Side-chain changes in a nanobody directed at a RelE/ParE family toxin

The site on this Bacteroidota toxin, a RelE/ParE family member from a type II toxin-antitoxin system, poses a mixed chemical problem. It combines a strand, whose backbone offers hydrogen bonds, with a helical surface where nonpolar side chains lie among lysines and arginine. A binder must cover the greasy parts without leaving polar groups buried and unpaired. All structures and binding effects here are predictions from scoring modelled interfaces, not measurements.

Target sequence: MNPKYTVIWERNALVEFKSILTYLHTQSSNASRIVKLKMLDRVELLKSNPRLAEADKLKSHPNTNFHAFVVFSYRLTYQIVEKEKLIRILRIRHTSKEPLNY

Starting nanobody (VHH) sequence: EVQLVESGGGLVQPGGSLRLSCAASGFTSSDYANAWFRQAPGKEREGVSGIFLDGELAYYADSVKGRFTISSDNAKNTVYLQMNSLRPEDTAVYYCARSDYWTSDAAWKVIPAYWGKGTLVTVSS

The two are predicted to dock like this:
Amino acid sequence: MNPKYTVIWERNALVEFKSILTYLHTQSSNASRIVKLKMLDRVELLKSNPRLAEADKLKSHPNTNFHAFVVFSYRLTYQIVEKEKLIRILRIRHTSKEPLNY
Amino acid sequence: EVQLVESGGGLVQPGGSLRLSCAASGFTSSDYANAWFRQAPGKEREGVSGIFLDGELAYYADSVKGRFTISSDNAKNTVYLQMNSLRPEDTAVYYCARSDYWTSDAAWKVIPAYWGKGTLVTVSS
Repeated sequence: MNPKYTVIWERNALVEFKSILTYLHTQSSNASRIVKLKMLDRVELLKSNPRLAEADKLKSHPNTNFHAFVVFSYRLTYQIVEKEKLIRILRIRHTSKEPLNY
Repeated sequence: EVQLVESGGGLVQPGGSLRLSCAASGFTSSDYANAWFRQAPGKEREGVSGIFLDGELAYYADSVKGRFTISSDNAKNTVYLQMNSLRPEDTAVYYCARSDYWTSDAAWKVIPAYWGKGTLVTVSS
């Protein structure tokens, strides 16, 4: 039986996701909807498969609890907190932006 | 001085409807997840519904799916819970909450930071 993880969207990720969807909506309401649905589908998969994405290679520490995946042109970064079976969605940024320190 | 004020509670017959309102004031931003919780007599507080992104992200506890609808009006800084087909087991004090995080799970592992004082809903014949 695969354990299920609880997903928490941290404030920075919420604000960034809202900004991205708002921006995309000004370009195309269909594009905004598609990005939203694909991002949410990938996040839902994390509940049963927390290690689907590669570890975040942009961190300077060898910490396999930080991961990222890309949906279209947007990179979502998350942390697995094994003790609590928790997945923290940390950032969502366009892939052309500089990598961030956590 | 942030504040969340619930209203719209009351006594209603089984099968009836109520609409709860939660007015927010004093917040410097609207970028919060908003949620409704309830606590029945002698029971632990439980999540009922949550909303973010002007309704793009919403969840409902299994016990209320199909009967309750959460919505928001950002111009009025107000969140609503439309409760239809009410049952006696829906009797509880209903609390509005705001959180620095969003979750689609009713089992909140991190407690929301801001709470209203609650409004009583009684469903009784």

Numbering runs sequentially along each chain and follows no antibody scheme. Every change is in the nanobody, and each variant is built on and compared with the current lead, initially the starting design.

The first variant is K109E, in CDR3. The lysine rests against target T6 and hydrogen-bonds to the backbone of target E84. Predicted affinity decreases, and no reliable pose emerges. A carboxylate cannot replace lysine as a hydrogen-bond donor, and it may also be repelled by E84.

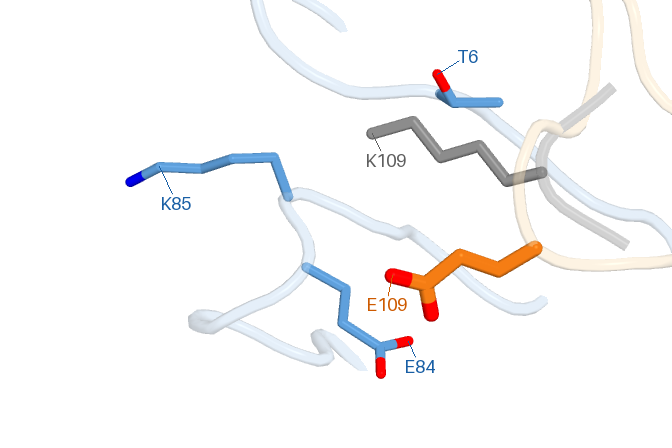
K109E near target T6, E84 and K85, with the old side chain gray, the new one orange and target residues blue. Only one of the repeated predictions is pictured each time, with dashes for its possible hydrogen bonds; the text follows the consensus of the predictions, so the two can differ.

W102F and K109L are made together in CDR3. W102 pairs backbone to backbone with target W9 and lies against W9 and L14, while K109 meets target T6 and E84. The variant is inferior by the score. Its placement is uncertain, and the smaller ring or the loss of the lysine's donor group could be responsible.

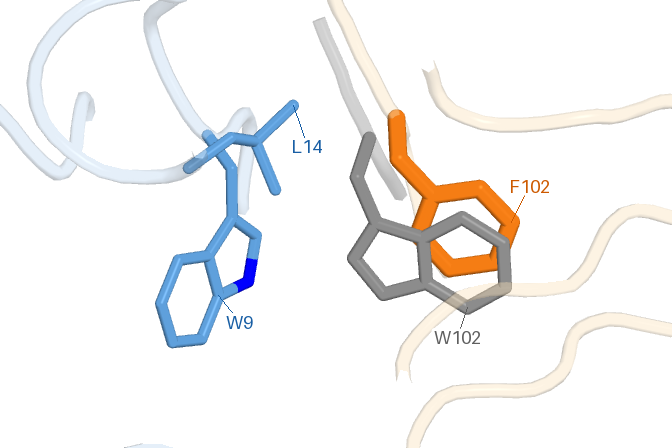
W102F beside target W9 and L14.

In CDR1, D31G is paired with Y32V. D31 touches target V15, forms a salt bridge with K18 and has a backbone hydrogen bond with R11, against which Y32 also rests. The modelled interface deteriorates, leaving no dependable pose. Removing both a charge partner and a ring plausibly loosens the hold on this helix.

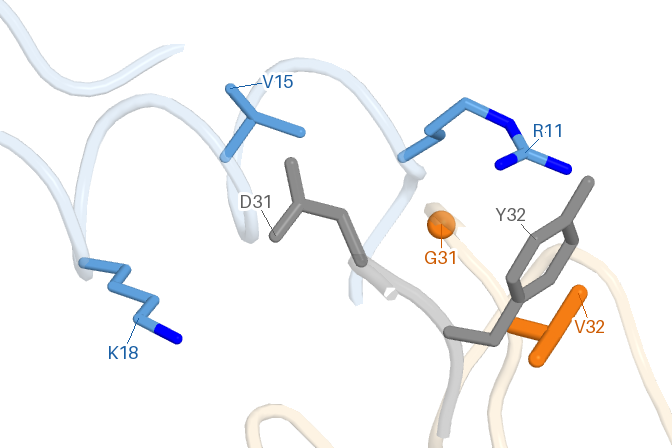
D31G and Y32V with target R11, V15 and K18.

Y32E and D100S alter two neighbours of target R11: the CDR1 tyrosine lies against it, and the CDR3 aspartate bonds to it backbone to backbone. Predicted affinity decreases. The model cannot place the variant with confidence. Serine could in principle keep the backbone bond, so lost ring contact or a changed loop shape may be the cause.

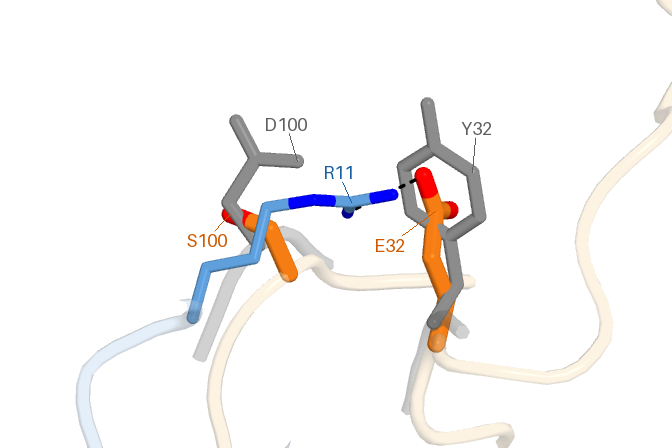
D100S and Y32E around target R11.

The next variant combines E56H in CDR2 with D105I in CDR3. E56 contacts target K36 through a salt bridge, and D105 touches and hydrogen-bonds to target T6. By the score, the pair is inferior, and its pose is unresolved. Isoleucine cannot accept the threonine's hydrogen bond, though the histidine may contribute too.

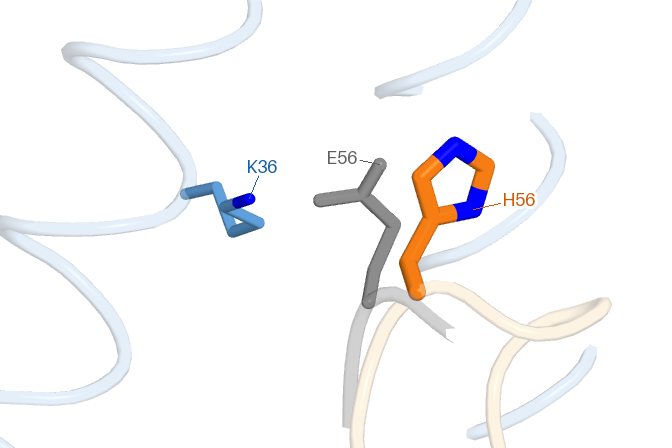
E56H near target K36, with the variant overlaid on the earlier design's pose.

F52E replaces a CDR2 ring that sits against target L14. The modelled interface deteriorates, and no trustworthy pose is found. A carboxylate pressed against leucine would give up water without gaining a polar partner, which probably explains the result.

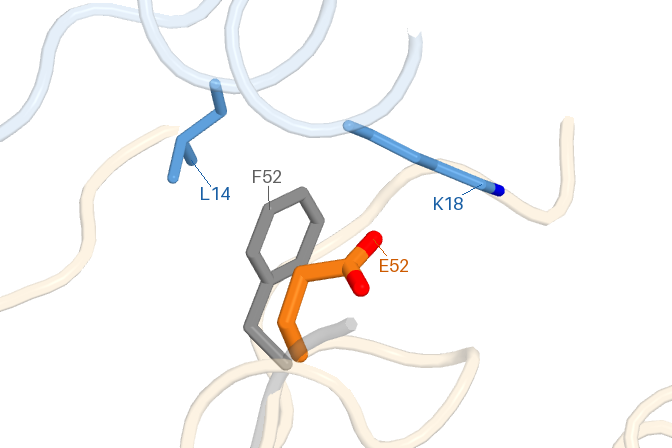
F52E with target L14 and K18.

W102Y exchanges the tryptophan that covers target W9 and L14 for another aromatic residue. Predicted affinity is essentially unchanged, so the current lead stays. Tyrosine keeps both contacts and the backbone bond to W9, suggesting that the larger indole is dispensable.

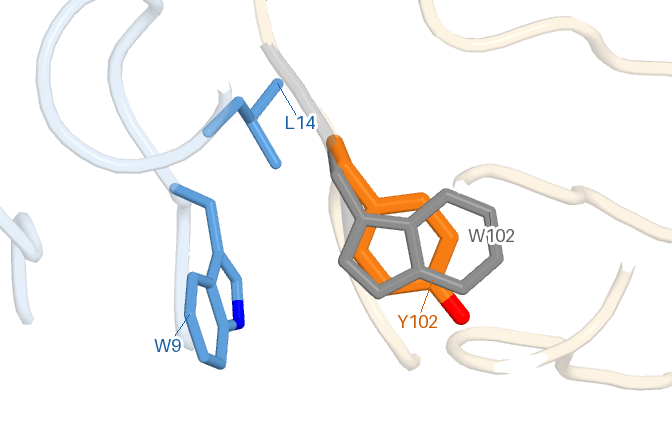
W102Y beside target W9 and L14.

D105E lengthens by one methylene the side chain that touches and hydrogen-bonds to target T6. The variant is inferior by the score and lacks a well-defined pose. Since the charge is conserved, the position seems to depend on the shorter reach of aspartate.

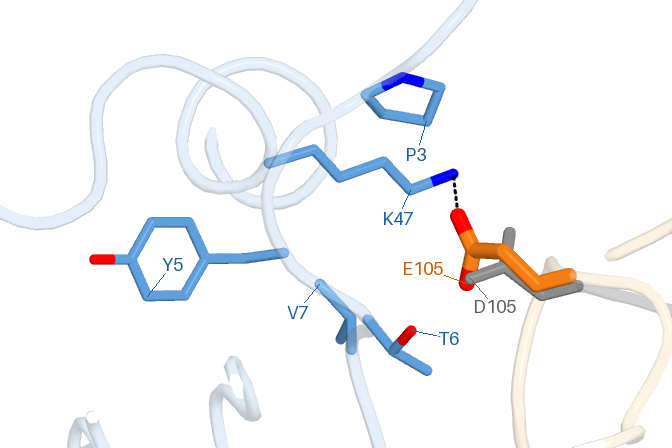
D105E among target P3, Y5, T6, V7 and K47.

S104R accompanies D105I in CDR3, where S104 hydrogen-bonds to target K47 and D105 to target T6. Predicted affinity decreases, with no credible placement. Arginine would bring positive charge toward a lysine, and isoleucine has no polar group for the threonine; either could be costly.

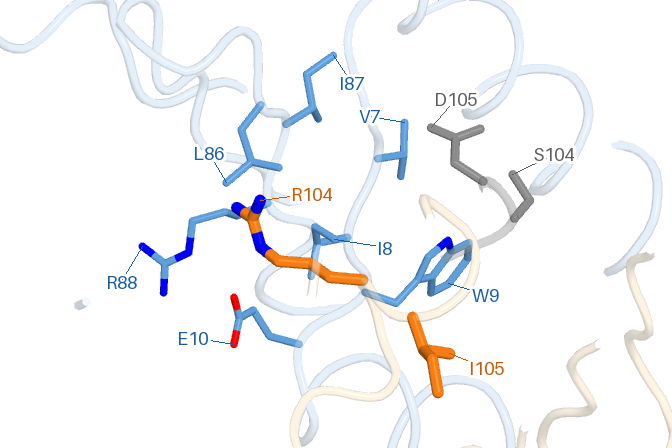
S104R and D105I, overlaid on the earlier design's pose, near target V7 to E10 and L86 to R88.

Y101R and W108Y both fall in CDR3. Y101 lies against target I8, whereas W108 has no persistent target contact. The modelled interface improves, and this variant becomes the current lead. R101 keeps I8 and adds a salt bridge with target E10, while Y108 settles against target T6, I8 and L86. Charge pairing and fuller coverage of the strand may both help. Elsewhere, binder S30 gains hydrogen bonding to target K18, D31 loses its salt bridge and L53 its contact with that lysine, and K109 releases target E84.

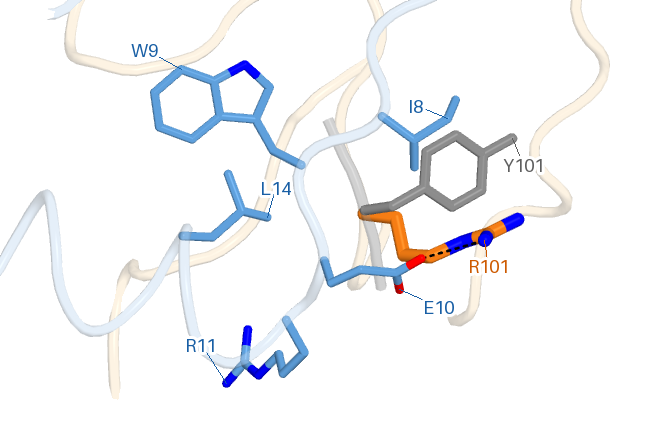
Y101R with target I8, W9, E10, R11 and L14.

S30R in CDR1 is combined with F52K in CDR2. The serine hydrogen-bonds to target K18, and the phenylalanine covers target L14. Predicted affinity decreases sharply, and the pose becomes indeterminate. Both changes add positive charge near a basic helix, and the second again removes nonpolar cover from L14, a likely double penalty.

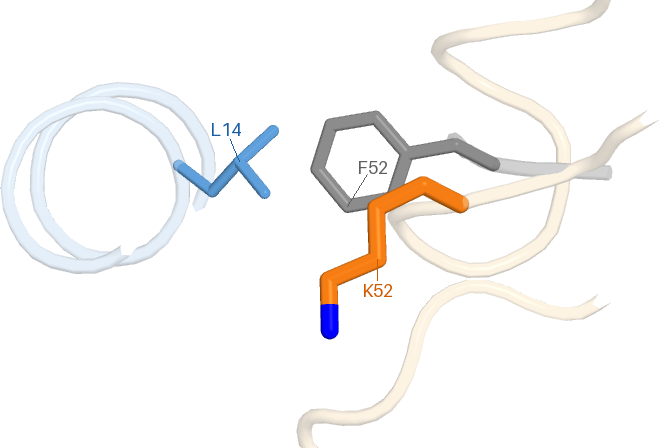
F52K beside target L14.

Y32G removes the ring that rests on target R11, while R101Y reverts the arginine that touches target I8 and pairs with E10. The variant is far inferior by the score. No convincing pose remains. The missing salt bridge is a plausible cause, but glycine may also make CDR1 too flexible.

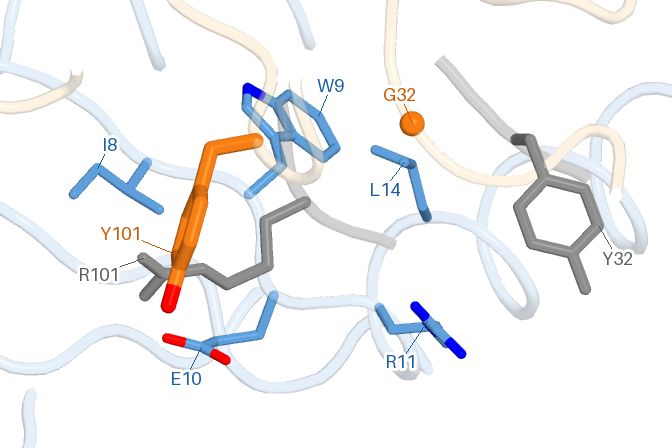
R101Y and Y32G with target I8, W9, E10, R11 and L14.

E56I is made together with W102Y. The glutamate forms a salt bridge with target K36, and the tryptophan lies over target W9 and L14. Predicted affinity increases, and both changes pass into the current lead. I56 leaves K36 for target F17 and L21, while Y102 preserves the tryptophan's contacts. Because W102Y alone was neutral in an earlier background, the new hydrophobic contact is the likelier source of the gain. Target K18 also trades its bonds to S30 for the D31 salt bridge and contacts with F52 and L53, and Y32 leaves target R11.

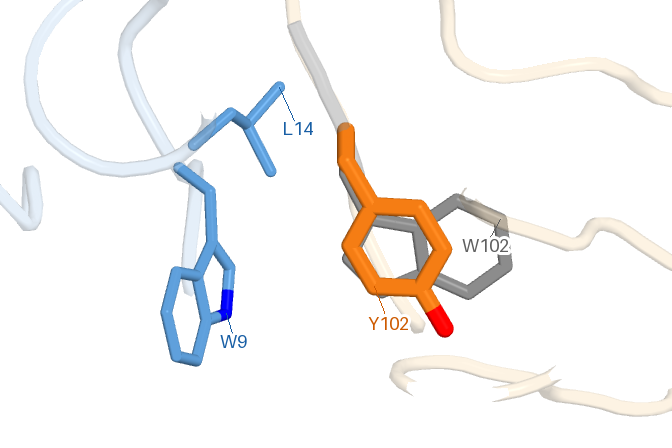
W102Y against target W9 and L14.

L53G deletes a CDR2 side chain that leans on target K18. The variant is superior by the score and becomes the current lead. Glycine makes no lasting contact, but I56 now reaches K18. The extra room or backbone freedom may let the loop seat more closely.

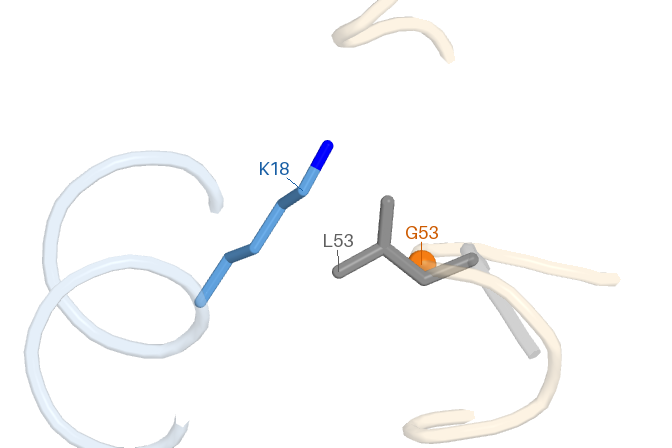
L53G near target K18.

Y102S shrinks the residue that covers target W9 and L14 and bonds to the W9 backbone. The modelled interface deteriorates. Serine retains the backbone bond and touches L14, but no longer lies against W9, and binder D105 loses its hydrogen bond to target T6. The ring thus appears to supply packing that also steadies the rest of CDR3.

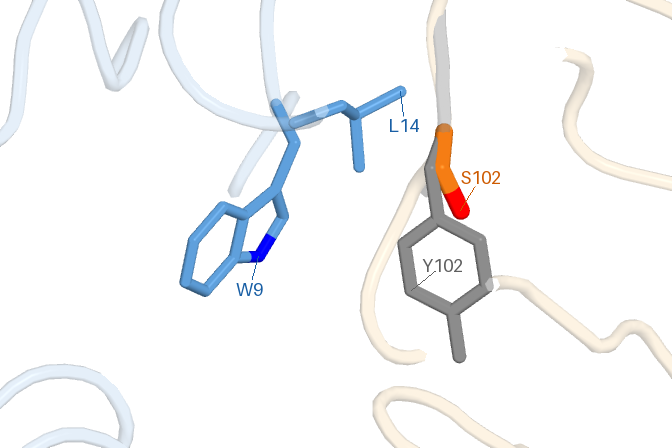
Y102S beside target W9 and L14.

D31W and Y102R replace the aspartate that engages target R11, V15 and K18 and the tyrosine that covers target W9 and L14. Predicted affinity decreases greatly, and the model offers no reliable pose. A bulky ring in place of a salt bridge and a charge on a nonpolar patch are both plausible causes.

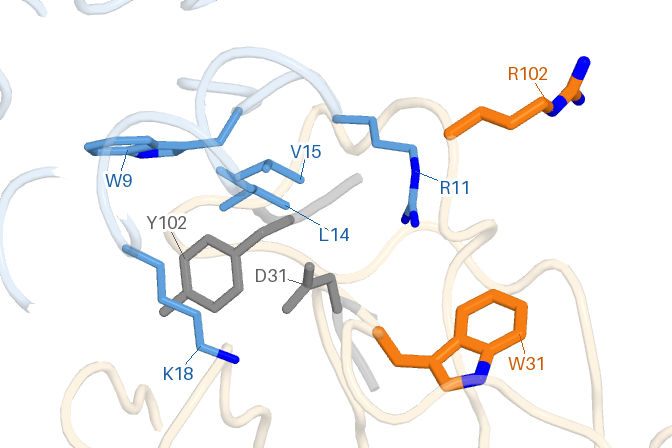
D31W and Y102R, overlaid on the earlier design's pose, with target W9, R11, L14, V15 and K18.

A58I in CDR2 is paired with V110L in CDR3. A58 has no consistent target contact, and V110 touches target I8. The result is superior by the score, so both changes join the current lead. Neither new side chain makes steady contact with the target, and the contacts therefore do not explain the gain.

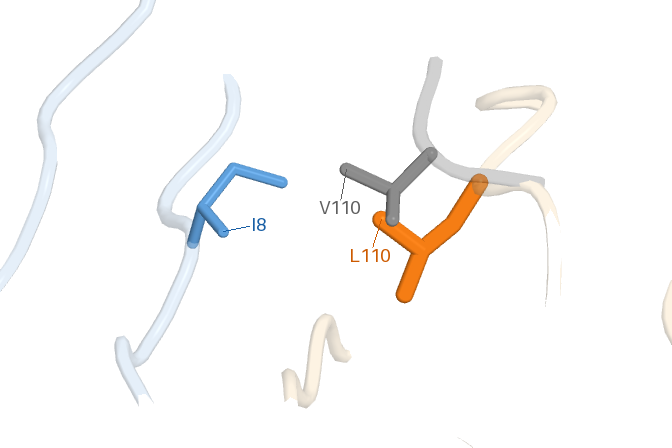
V110L near target I8.

A33P in CDR1 and I111P in CDR3 put prolines at positions with no regular target contact. The modelled interface is about as good as before, and the changes are not retained. P33 touches target L14, while P111 stays clear of the target. Binder D31 loses target V15 and D100 loses its backbone bond to target R11, which may offset the added contact.

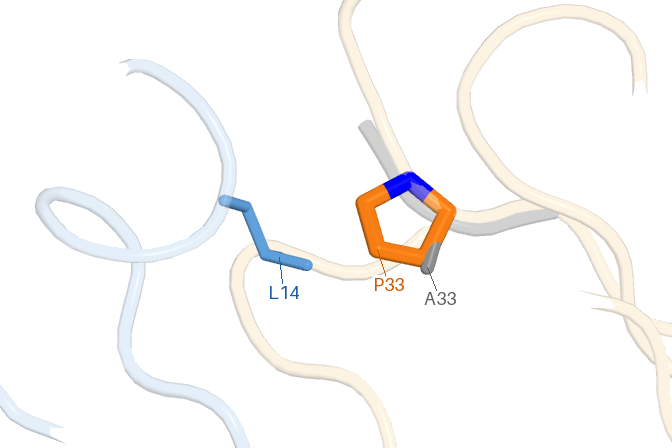
A33P beside target L14.

The best design overall carries L53G, E56I, A58I, Y101R, W102Y, W108Y and V110L. It is far superior to the starting design by the score, and its interface is predicted with confidence.

Final nanobody sequence: EVQLVESGGGLVQPGGSLRLSCAASGFTSSDYANAWFRQAPGKEREGVSGIFGDGILIYYADSVKGRFTISSDNAKNTVYLQMNSLRPEDTAVYYCARSDRYTSDAAYKLIPAYWGKGTLVTVSS

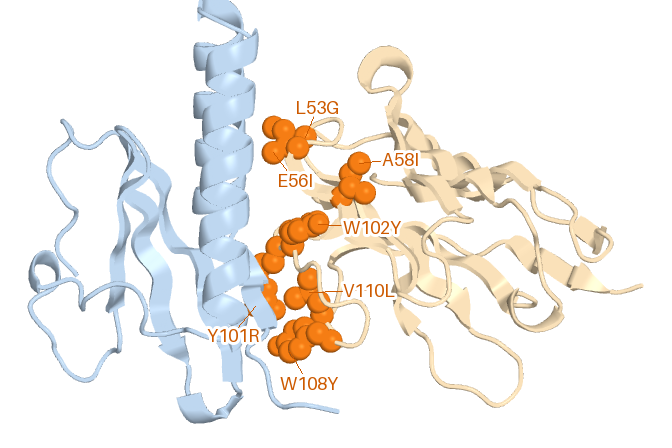
The final complex, with the target pale blue, the binder pale orange and side chains that differ from the start shown as orange spheres.

The predictions favor a binder whose CDR3 follows the target segment from T6 to R11, with hydrogen bonds from binder T103, Y102 and D100 to the backbone of target V7, W9 and R11. Position 102 suits tyrosine or tryptophan over target W9 and L14, and position 105 suits the short aspartate beside target T6. R101, paired with target E10, and Y108, against target T6, I8 and L86, are favored as a combination.

On the helical surface, the predictions favor nonpolar CDR2 side chains: binder F52 on target L14 and K18, I56 on F17, K18 and L21, and L57 on W9 and L40. Glycine at 53 is preferred to leucine once I56 is present, and D31 supplies a charge partner for target K18. The salt bridge to target K36 appears expendable. The single changes to avoid are glutamate at 52, 105 or 109 and serine at 102. With less certainty, because they come from paired changes, the predictions also argue against positive charge at 30, 52, 102 or 104 and against replacing D31 or Y32.